User: The target is a thioesterase domain-containing protein: MWETRIYYGDTDAGGVIYYANYLRYFEKSWFEYLAARGLSLVDWEKQGIYFIIKRVEVDYISPARYGEIIQVQTDVAQVTRASFTFHHRVILKDSGRLIAEGKNQMVCITVEGKLRRFPPEFLGRLQERGE
The starting nanobody, with both chains numbered sequentially, is: QVQLVESGGGSVQAGGSLRLSCAASGVISYISQMGWFRQAPGKQREFVAAITIKFGSAYYADSVKGRFTITRDNAKNTMYLQMDSLKPEDTAVYYCNAGYSKNYRDPKDYWGQGTQVTVSS

In silico complex, binder last:
């Protein structure tokens, strides 16, 4: 789980989180998900194994404003050798109000950009309980 | 514009089970999340569990993880909370909640009347 206070620079002219910033919050959350399981994308890339987000879905439910604290909760689903999906839920810390939901579909590619299967050891650690 | 009707509360011995239900009616197409909160005497209302409508993701407070299960019957617009391995500390009034987002900048919450759950030692 990842949380942050919302600062002025996170907001649009209307004083709510600028819609595109949710994608950055999702990235920070799934980065921490992987880190908790000992997975470093930089280390895998040194072996010529690259990870990309192929598809993003976001549902914007209600606003969050300057000074509020959000929590991003992330888990994985639909895990295969070819892809898996991060699921994200963004809530207000104080009330539990749902702010947004997101999905990031991750796939694995070669240095030439061709789709490949995830290494079995990556998928094994991906599905462990985090620390 | 949304009505929530709770049922299933009652008294049970420690280690027992109860199943709460919450039926939603009215203008339900803008409900984004349904969930349960509880309030024990002298304490603040606390989050118990929630399920999101579009993605169907379930979330739990740490104190109930592994013991409580939230589900939703889409056809009946009814949410359930299965409460197993109940402890005296679970004694509270349980409130059904629906997050409602017809107007993005004016989100609303709807609440049920509450149902008493009592767990005896």
């Amino acid at each position: 789980m990842w949380e942050t206070r919302i600062y002025y620079g996170d907001t649009d002219a209307g004083g709510v989180i600028y819609y595109a910033n949710y994608l950055r919050y999702f990235e920070k959350s799934w980065f921490e998900y992987l880190a908790a399981r000992g997975l470093s994308l930089v280390d895998w890339e040194k072996q010529g194994i690259y990870f990309i987000i192929k598809r993003v879905e976001v549902d914007y439910i209600s606003p969050a404003r300057y000074g509020e604290i959000i929590q991003v909760q992330t888990d994985v689903a639909q895990v295969t050798r070819a892809s898996f999906t991060f699921h994200h839920r963004v809530i207000l810390k104080d009330s539990g109000r749902l702010i947004a939901e997101g999905k990031n579909q991750m796939v694995c590619i070669t240095v030439e950009g061709k789709l490949r299967r995830f290494p079995p050891e990556f998928l094994g650690r991906l599905q462990e309980r985090g620390e | 514009q949304v009505q929530l009707v709770e049922s299933g509360g009652g008294s049970v011995q420690a280690g027992g089970s109860l199943r709460l239900s919450c039926a939603a009616s009215g203008v339900i197409s803008y409900i984004s999340q349904m969930g349960w909160f509880r309030q024990a005497p002298g304490k603040q209302r606390e989050f118990v569990a929630a399920i999101t409508i579009k993605f169907g993701s379930a979330y739990y407070a740490d104190s109930v993880k592994g013991r409580f299960t939230i589900t939703r019957d889409n056809a009946k617009n009814t949410m359930y909370l299965q409460m197993d391995s109940l402890k005296p500390e679970d004694t509270a009034v349980y409130y059904c909640n629906a997050g409602y987002s017809k107007n993005y900048r004016d989100p609303k919450d709807y609440w049920g009347q509450g149902t008493q759950v009592t767990v005896s030692s």

Reply: All structures and binding outcomes here are computational predictions, and none has been measured.

User: Does mutating binder Tyr104 to Thr make it less effective at binding the target?

Reply: Yes, it is predicted to be less effective. This CDR3 tyrosine lies against target Tyr60, Ile61, Ser62 and Pro63, where a strand runs into a loop. Threonine reaches only Ile61, which suggests it is too small to cover that surface. New contacts from binder Phe55 and Ser57 do not make up the difference, so the starting design remains the incumbent.

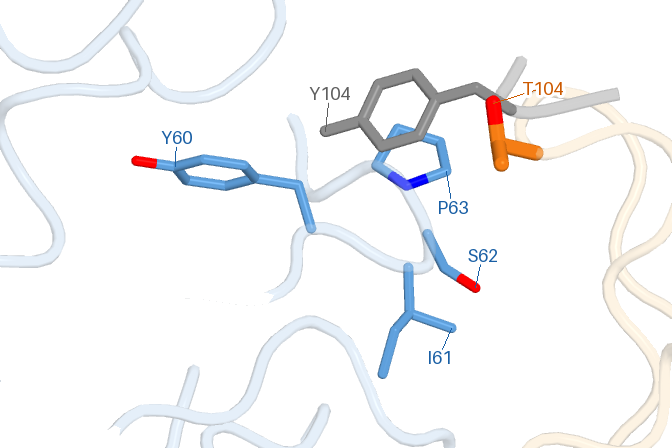
Binder Tyr104 (gray) to Thr (orange), with target Tyr60, Ile61, Ser62 and Pro63 in blue. In every panel, a dashed line is a polar contact in that particular model; the description keeps to bonds found in a majority of the models.

User: What does Ser101 to Gln in the binder do to the strength of the complex?

Reply: Nothing notable in the prediction. Either residue at this CDR3 position touches target Ile61 and hydrogen-bonds to its backbone, so the extra length seems to add little. Elsewhere, binder Ser57 meets target Arg89, while binder Tyr59 leaves target Gln73. The incumbent stays.

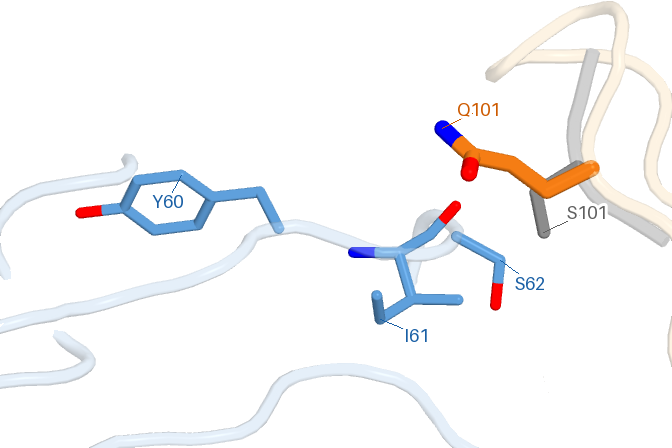
Binder Ser101 to Gln, beside target Tyr60, Ile61 and Ser62.

User: Briefly: binder Tyr104 to Gly, and binding?

Reply: It severely impairs predicted binding. Tyrosine covers target Tyr60 through Pro63, whereas the glycine variant cannot be placed reliably on the target. Removing the side chain probably costs that packing and may also loosen CDR3. Tyr104 stays.

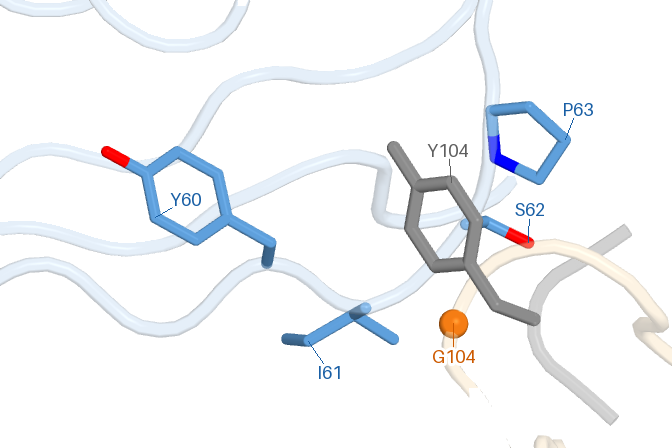
Binder Tyr104 to Gly, with target Tyr60 through Pro63.

User: Quick question: does Phe55 to Tyr make the nanobody bind better?

Reply: Yes, predicted binding goes up. Both rings at this CDR2 position rest on the target strand bearing Glu101, Gly102 and Lys103. A hydroxyl may suit those charged surroundings, but it forms no new hydrogen bond, so the contacts leave the cause uncertain. Binder framework residue Phe47 also gains contact with target Gly96, while binder Tyr59 loses target Gln73. This variant becomes the incumbent.

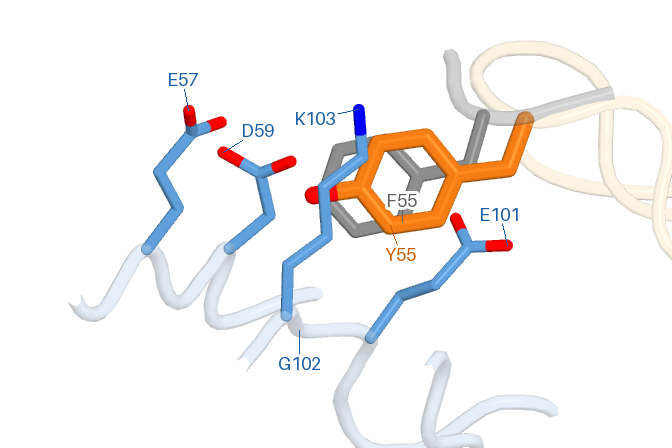
Binder Phe55 to Tyr, near target Glu57, Asp59, Glu101, Gly102 and Lys103.

User: What is the expected affinity change for binder Lys108 to Gly?

Reply: A large decrease is expected. This CDR3 lysine only grazes target Arg97, yet the variant has no dependable binding arrangement. So slight a contact does not explain the loss. Glycine's flexibility may unsettle the neighboring binder residues Pro107 and Asp109, which both engage that arginine. Lys108 is retained.

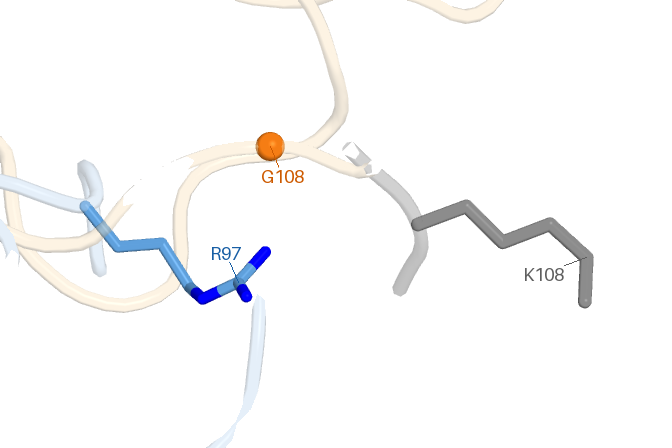
Binder Lys108 to Gly, overlaid on the earlier design's pose beside target Arg97.

User: Imagine a binder that differs from the incumbent only by Tyr104 to Leu. How would its affinity compare?

Reply: Its computed affinity is much lower. Of the target stretch from Tyr60 to Pro63, leucine keeps only Ile61. Hydrophobicity alone appears insufficient here, perhaps because a branched side chain cannot lie along the surface as a flat ring does. The incumbent is unchanged.

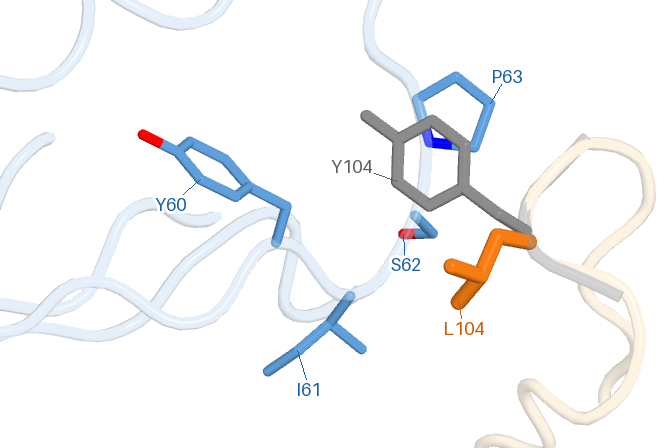
Binder Tyr104 to Leu, with target Tyr60 through Pro63.

User: Does Tyr55 to Arg render the nanobody less effective at binding?

Reply: Yes, far less effective by prediction. Tyrosine lies across target Glu101, Gly102 and Lys103, but with arginine the nanobody's placement becomes uncertain. Although arginine could in principle pair with nearby acidic residues, it gives up the ring and may be repelled by target Lys103. Tyr55 stays.

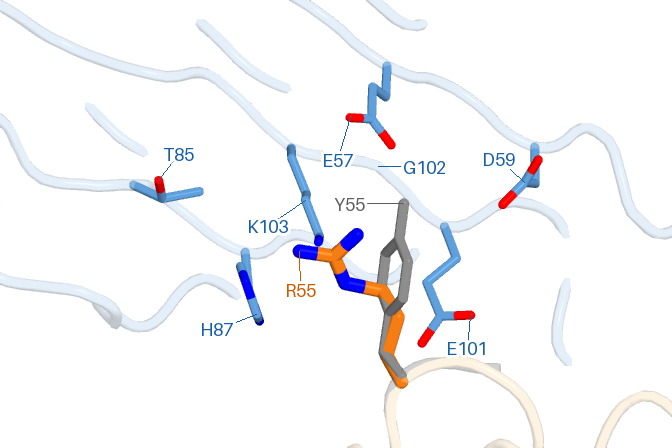
Binder Tyr55 to Arg, overlaid on the earlier design's pose near target Glu57, Asp59, His87 and Glu101 through Lys103.

User: What does binder Tyr100 to Asp do to the strength of the complex?

Reply: It strengthens the modelled complex. Neither residue at this CDR3 position touches the target consistently, and binder Ser101 even loses its hydrogen bond to the backbone of target Ile61. The contacts do not account for the gain, though an effect on loop shape or overall charge is possible. Asp100 joins Tyr55 in the incumbent.

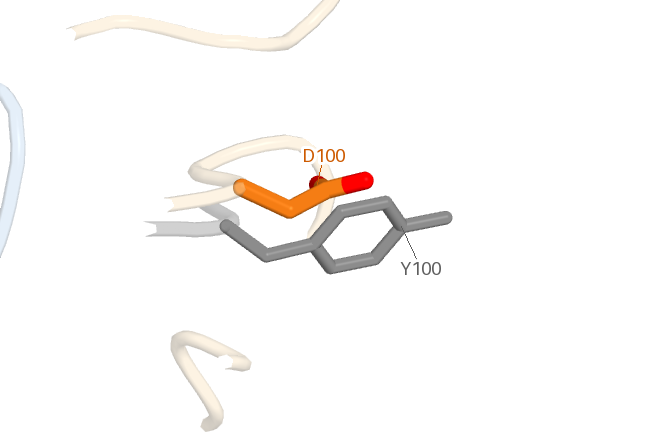
Binder Tyr100 to Asp, with no target residue near enough to be drawn.

User: In short, how does binder Lys54 to Tyr affect binding?

Reply: It greatly impairs predicted binding. This CDR2 lysine sits against target Asp59 and forms a salt bridge with it, while the tyrosine variant yields no trustworthy bound structure. The likely problem is that a bulky, neutral ring cannot supply the positive charge that complements the aspartate. Lys54 is kept.

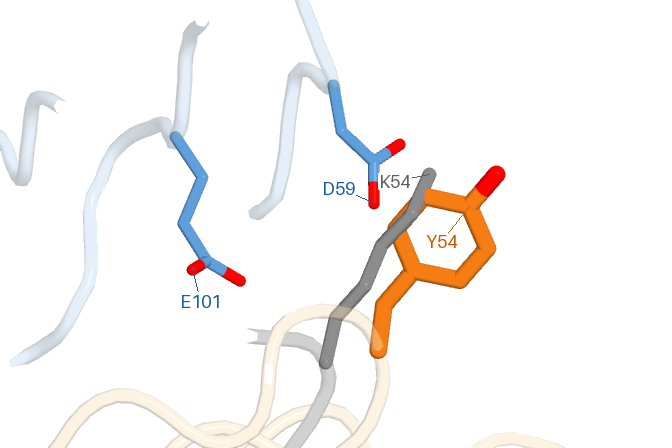
Binder Lys54 to Tyr, beside target Asp59 and Glu101.

User: Does Tyr59 to Thr make the nanobody bind the target better?

Reply: No, it is predicted to bind worse. In the incumbent, this CDR2 tyrosine contacts target Arg89, Ile91 and Gly96 and hydrogen-bonds to the Gly96 backbone. Threonine instead hydrogen-bonds to target Gln73 and Arg89 and touches Gln73 and Ile91.

Nearby, binder Gln33 gains a hydrogen bond to target Gly96, and the backbone of binder Ala58 gains one to target Arg89 as binder Ser57 loses its own. This rearranged polar network apparently cannot replace the ring's reach and packing, so Tyr59 stays.

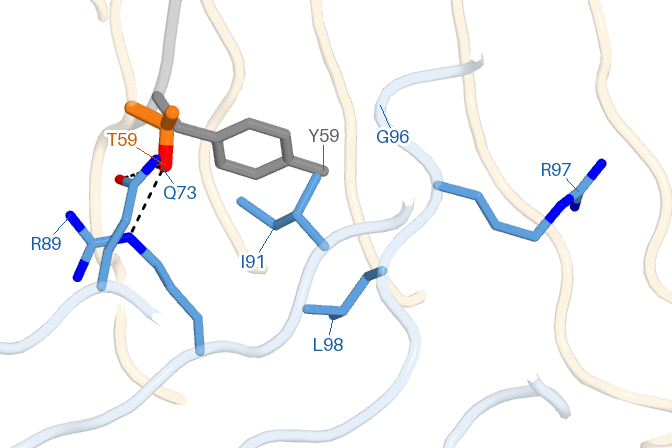
Binder Tyr59 to Thr, among target Gln73, Arg89, Ile91 and Gly96 through Leu98.

User: What affinity change is expected for binder Tyr55 to Gly?

Reply: A steep predicted decrease. No side chain remains to cover target Glu101 through Lys103, and no reliable complex emerges. Lost packing and a more flexible CDR2 could both contribute. The incumbent holds.

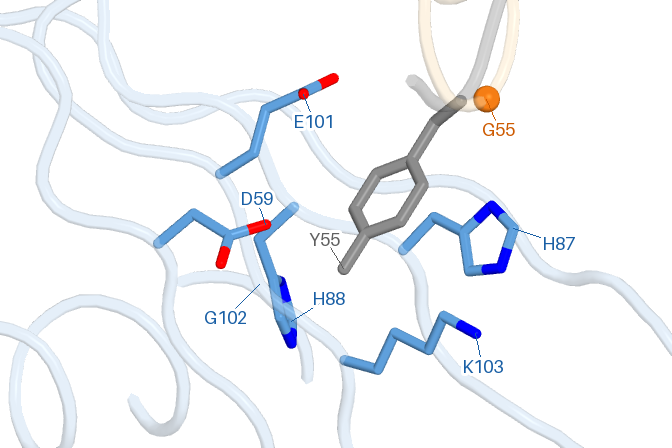
Binder Tyr55 to Gly, overlaid on the earlier design's pose near target Asp59, His87, His88 and Glu101 through Lys103.

User: Suppose the only mutation to the incumbent is Tyr55 to Ser. How does affinity compare?

Reply: Modelled affinity is far lower. Serine hydrogen-bonds to target Glu101 but loses the ring's packing along that strand. Binder Phe37 picks up target Ser95, and binder Ser57 loses its hydrogen bond to target Arg89. A hydroxyl without the ring seems inadequate, and Tyr55 remains.

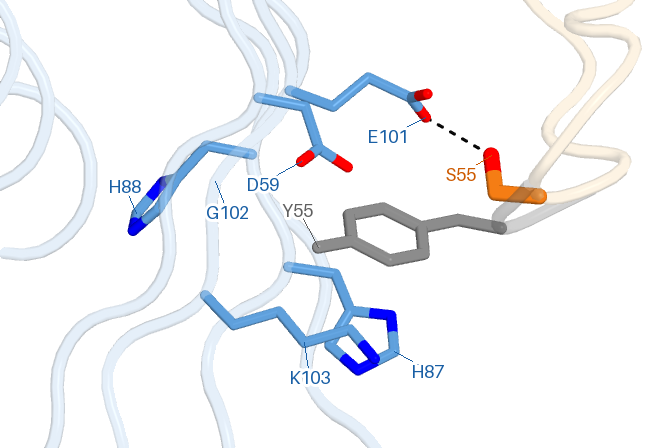
Binder Tyr55 to Ser, near target Asp59, His87, His88 and Glu101 through Lys103.

User: Does Tyr104 to Val make the binder less effective?

Reply: Yes, its predicted binding is weaker. Valine only brushes target Tyr60 through Pro63, where tyrosine fits closely, again suggesting that a short, branched side chain covers too little. The contacts do not show why the penalty is milder than leucine's, which is judged against a different incumbent. Tyr104 stays.

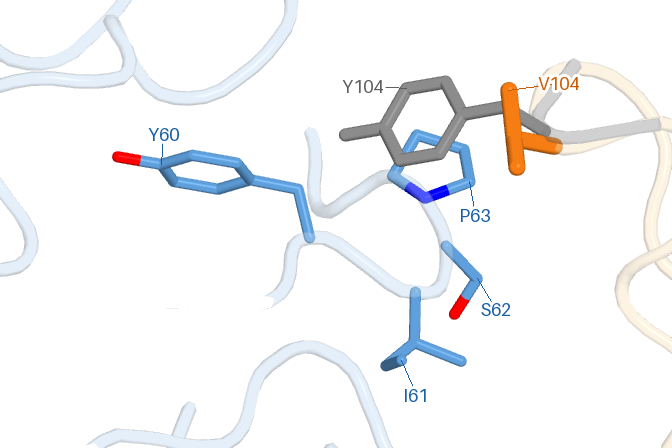
Binder Tyr104 to Val, with target Tyr60 through Pro63.

User: What does binder Ser32 to Ala do to the strength of the complex?

Reply: Its computed strength hardly changes. Both residues at this CDR1 position touch target Ile61, so the hydroxyl looks dispensable beside that nonpolar side chain. Binder Gln33 adds contact with target Arg97 and a hydrogen bond to the backbone of target Leu98, without a clear benefit. The incumbent keeps Ser32.

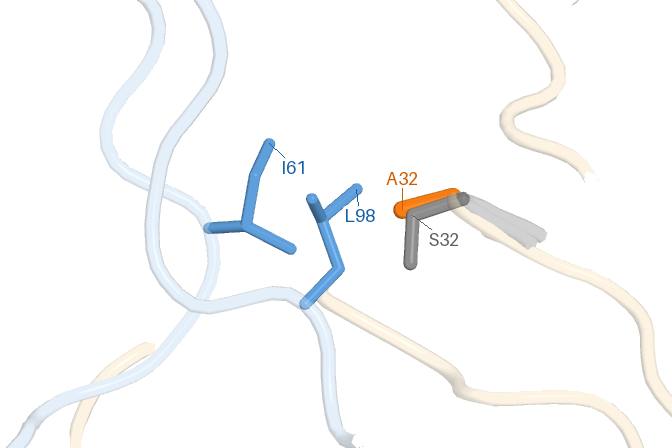
Binder Ser32 to Ala, beside target Ile61 and Leu98.

User: Briefly: binder Tyr55 to Gln, and binding?

Reply: It impairs predicted binding. Glutamine still lies against target Glu101 and Lys103, adds His87, and trades packing on Gly102 for a hydrogen bond to its backbone. Keeping some coverage may explain why it suffers less than serine or glycine, but a flexible amide seems an incomplete substitute for the ring. Tyr55 is retained.

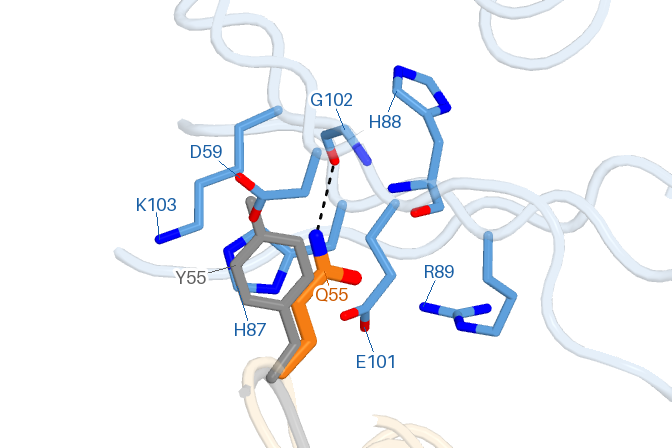
Binder Tyr55 to Gln, near target Asp59, His87 through Arg89 and Glu101 through Lys103.

User: Quick question: does Gly99 to Leu make the nanobody bind better?

Reply: Yes, binding is predicted to improve. Glycine at this CDR3 position has no lasting target contact, whereas leucine rests against target Arg97, whose long side chain offers nonpolar surface as well as charge. Binder Gln33 gains hydrogen bonds to the backbones of target Gly96 and Leu98, and binder Phe47 reaches target Ser95. Together these suggest a closer fit around that target loop. Leu99 enters the incumbent.

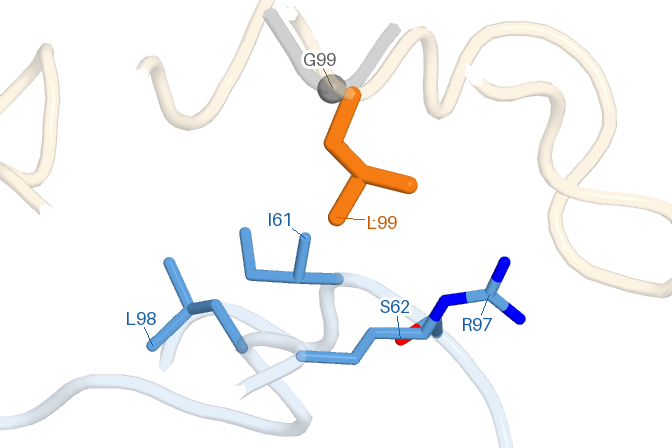
Binder Gly99 to Leu, with target Ile61, Ser62, Arg97 and Leu98.

User: What is the expected affinity change for binder Tyr104 to Phe?

Reply: None to speak of is predicted. Phenylalanine covers target Tyr60, Ile61, Ser62 and Pro63 just as tyrosine does, implying that the ring matters and the hydroxyl contributes little. The incumbent keeps Tyr104.

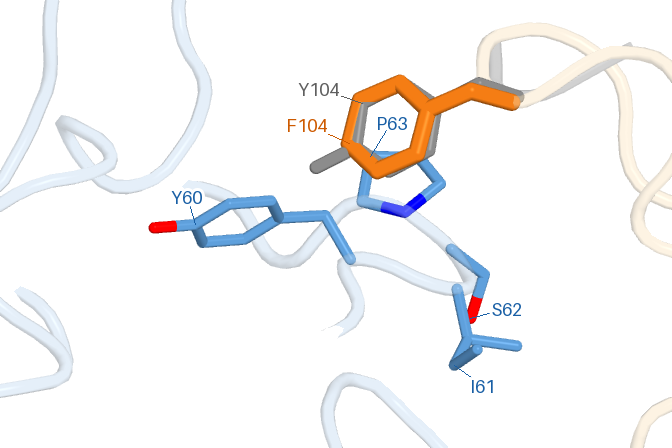
Binder Tyr104 to Phe, with target Tyr60 through Pro63.

User: Which design is best overall?

Reply: The one combining Phe55 to Tyr, Tyr100 to Asp and Gly99 to Leu. It is predicted to bind far better than the starting nanobody, and its interface is modelled with confidence.

Its sequence is: QVQLVESGGGSVQAGGSLRLSCAASGVISYISQMGWFRQAPGKQREFVAAITIKYGSAYYADSVKGRFTITRDNAKNTMYLQMDSLKPEDTAVYYCNALDSKNYRDPKDYWGQGTQVTVSS

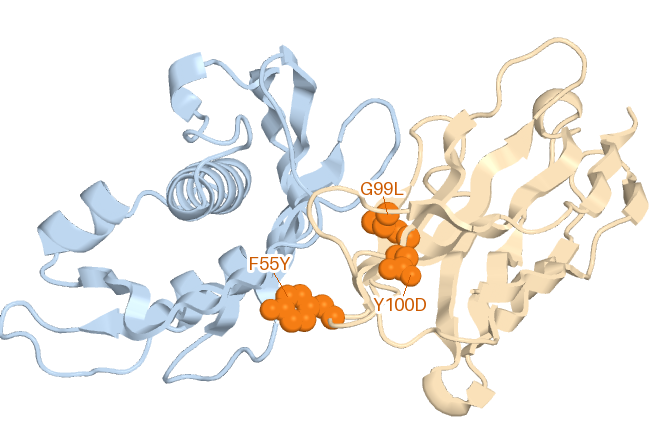
The final complex, with the target in pale blue, the binder in pale orange and the mutated binder side chains Tyr55, Leu99 and Asp100 as orange spheres.

User: What does this target want from a binder?

Reply: The predictions favor aromatic rings at three binder positions. Position 104 takes tyrosine or phenylalanine to span target Tyr60 through Pro63. Position 55 does best with tyrosine over target Glu101 through Lys103. Position 59 prefers tyrosine to threonine against target Arg89, Ile91 and Gly96.

They also favor positively charged binder Lys54 opposite target Asp59, and hydrophobic binder Leu99 against target Arg97. The modelled interface includes a salt bridge from binder Asp109 to that arginine, hydrogen bonds from binder Gln33, Thr52 and Ser57, and packing by binder Phe47 and Pro107, though no variant tests these directly. Binder position 32 tolerates alanine, and position 101 tolerates glutamine.

The predictions argue against replacing the interface rings with small, branched or flexible side chains, even ones that add hydrogen bonds, and against trading Lys54 for a neutral ring. CDR3 residues with little or no target contact deserve care too: aspartate is favored over tyrosine at binder position 100, and glycine is strongly disfavored at 108.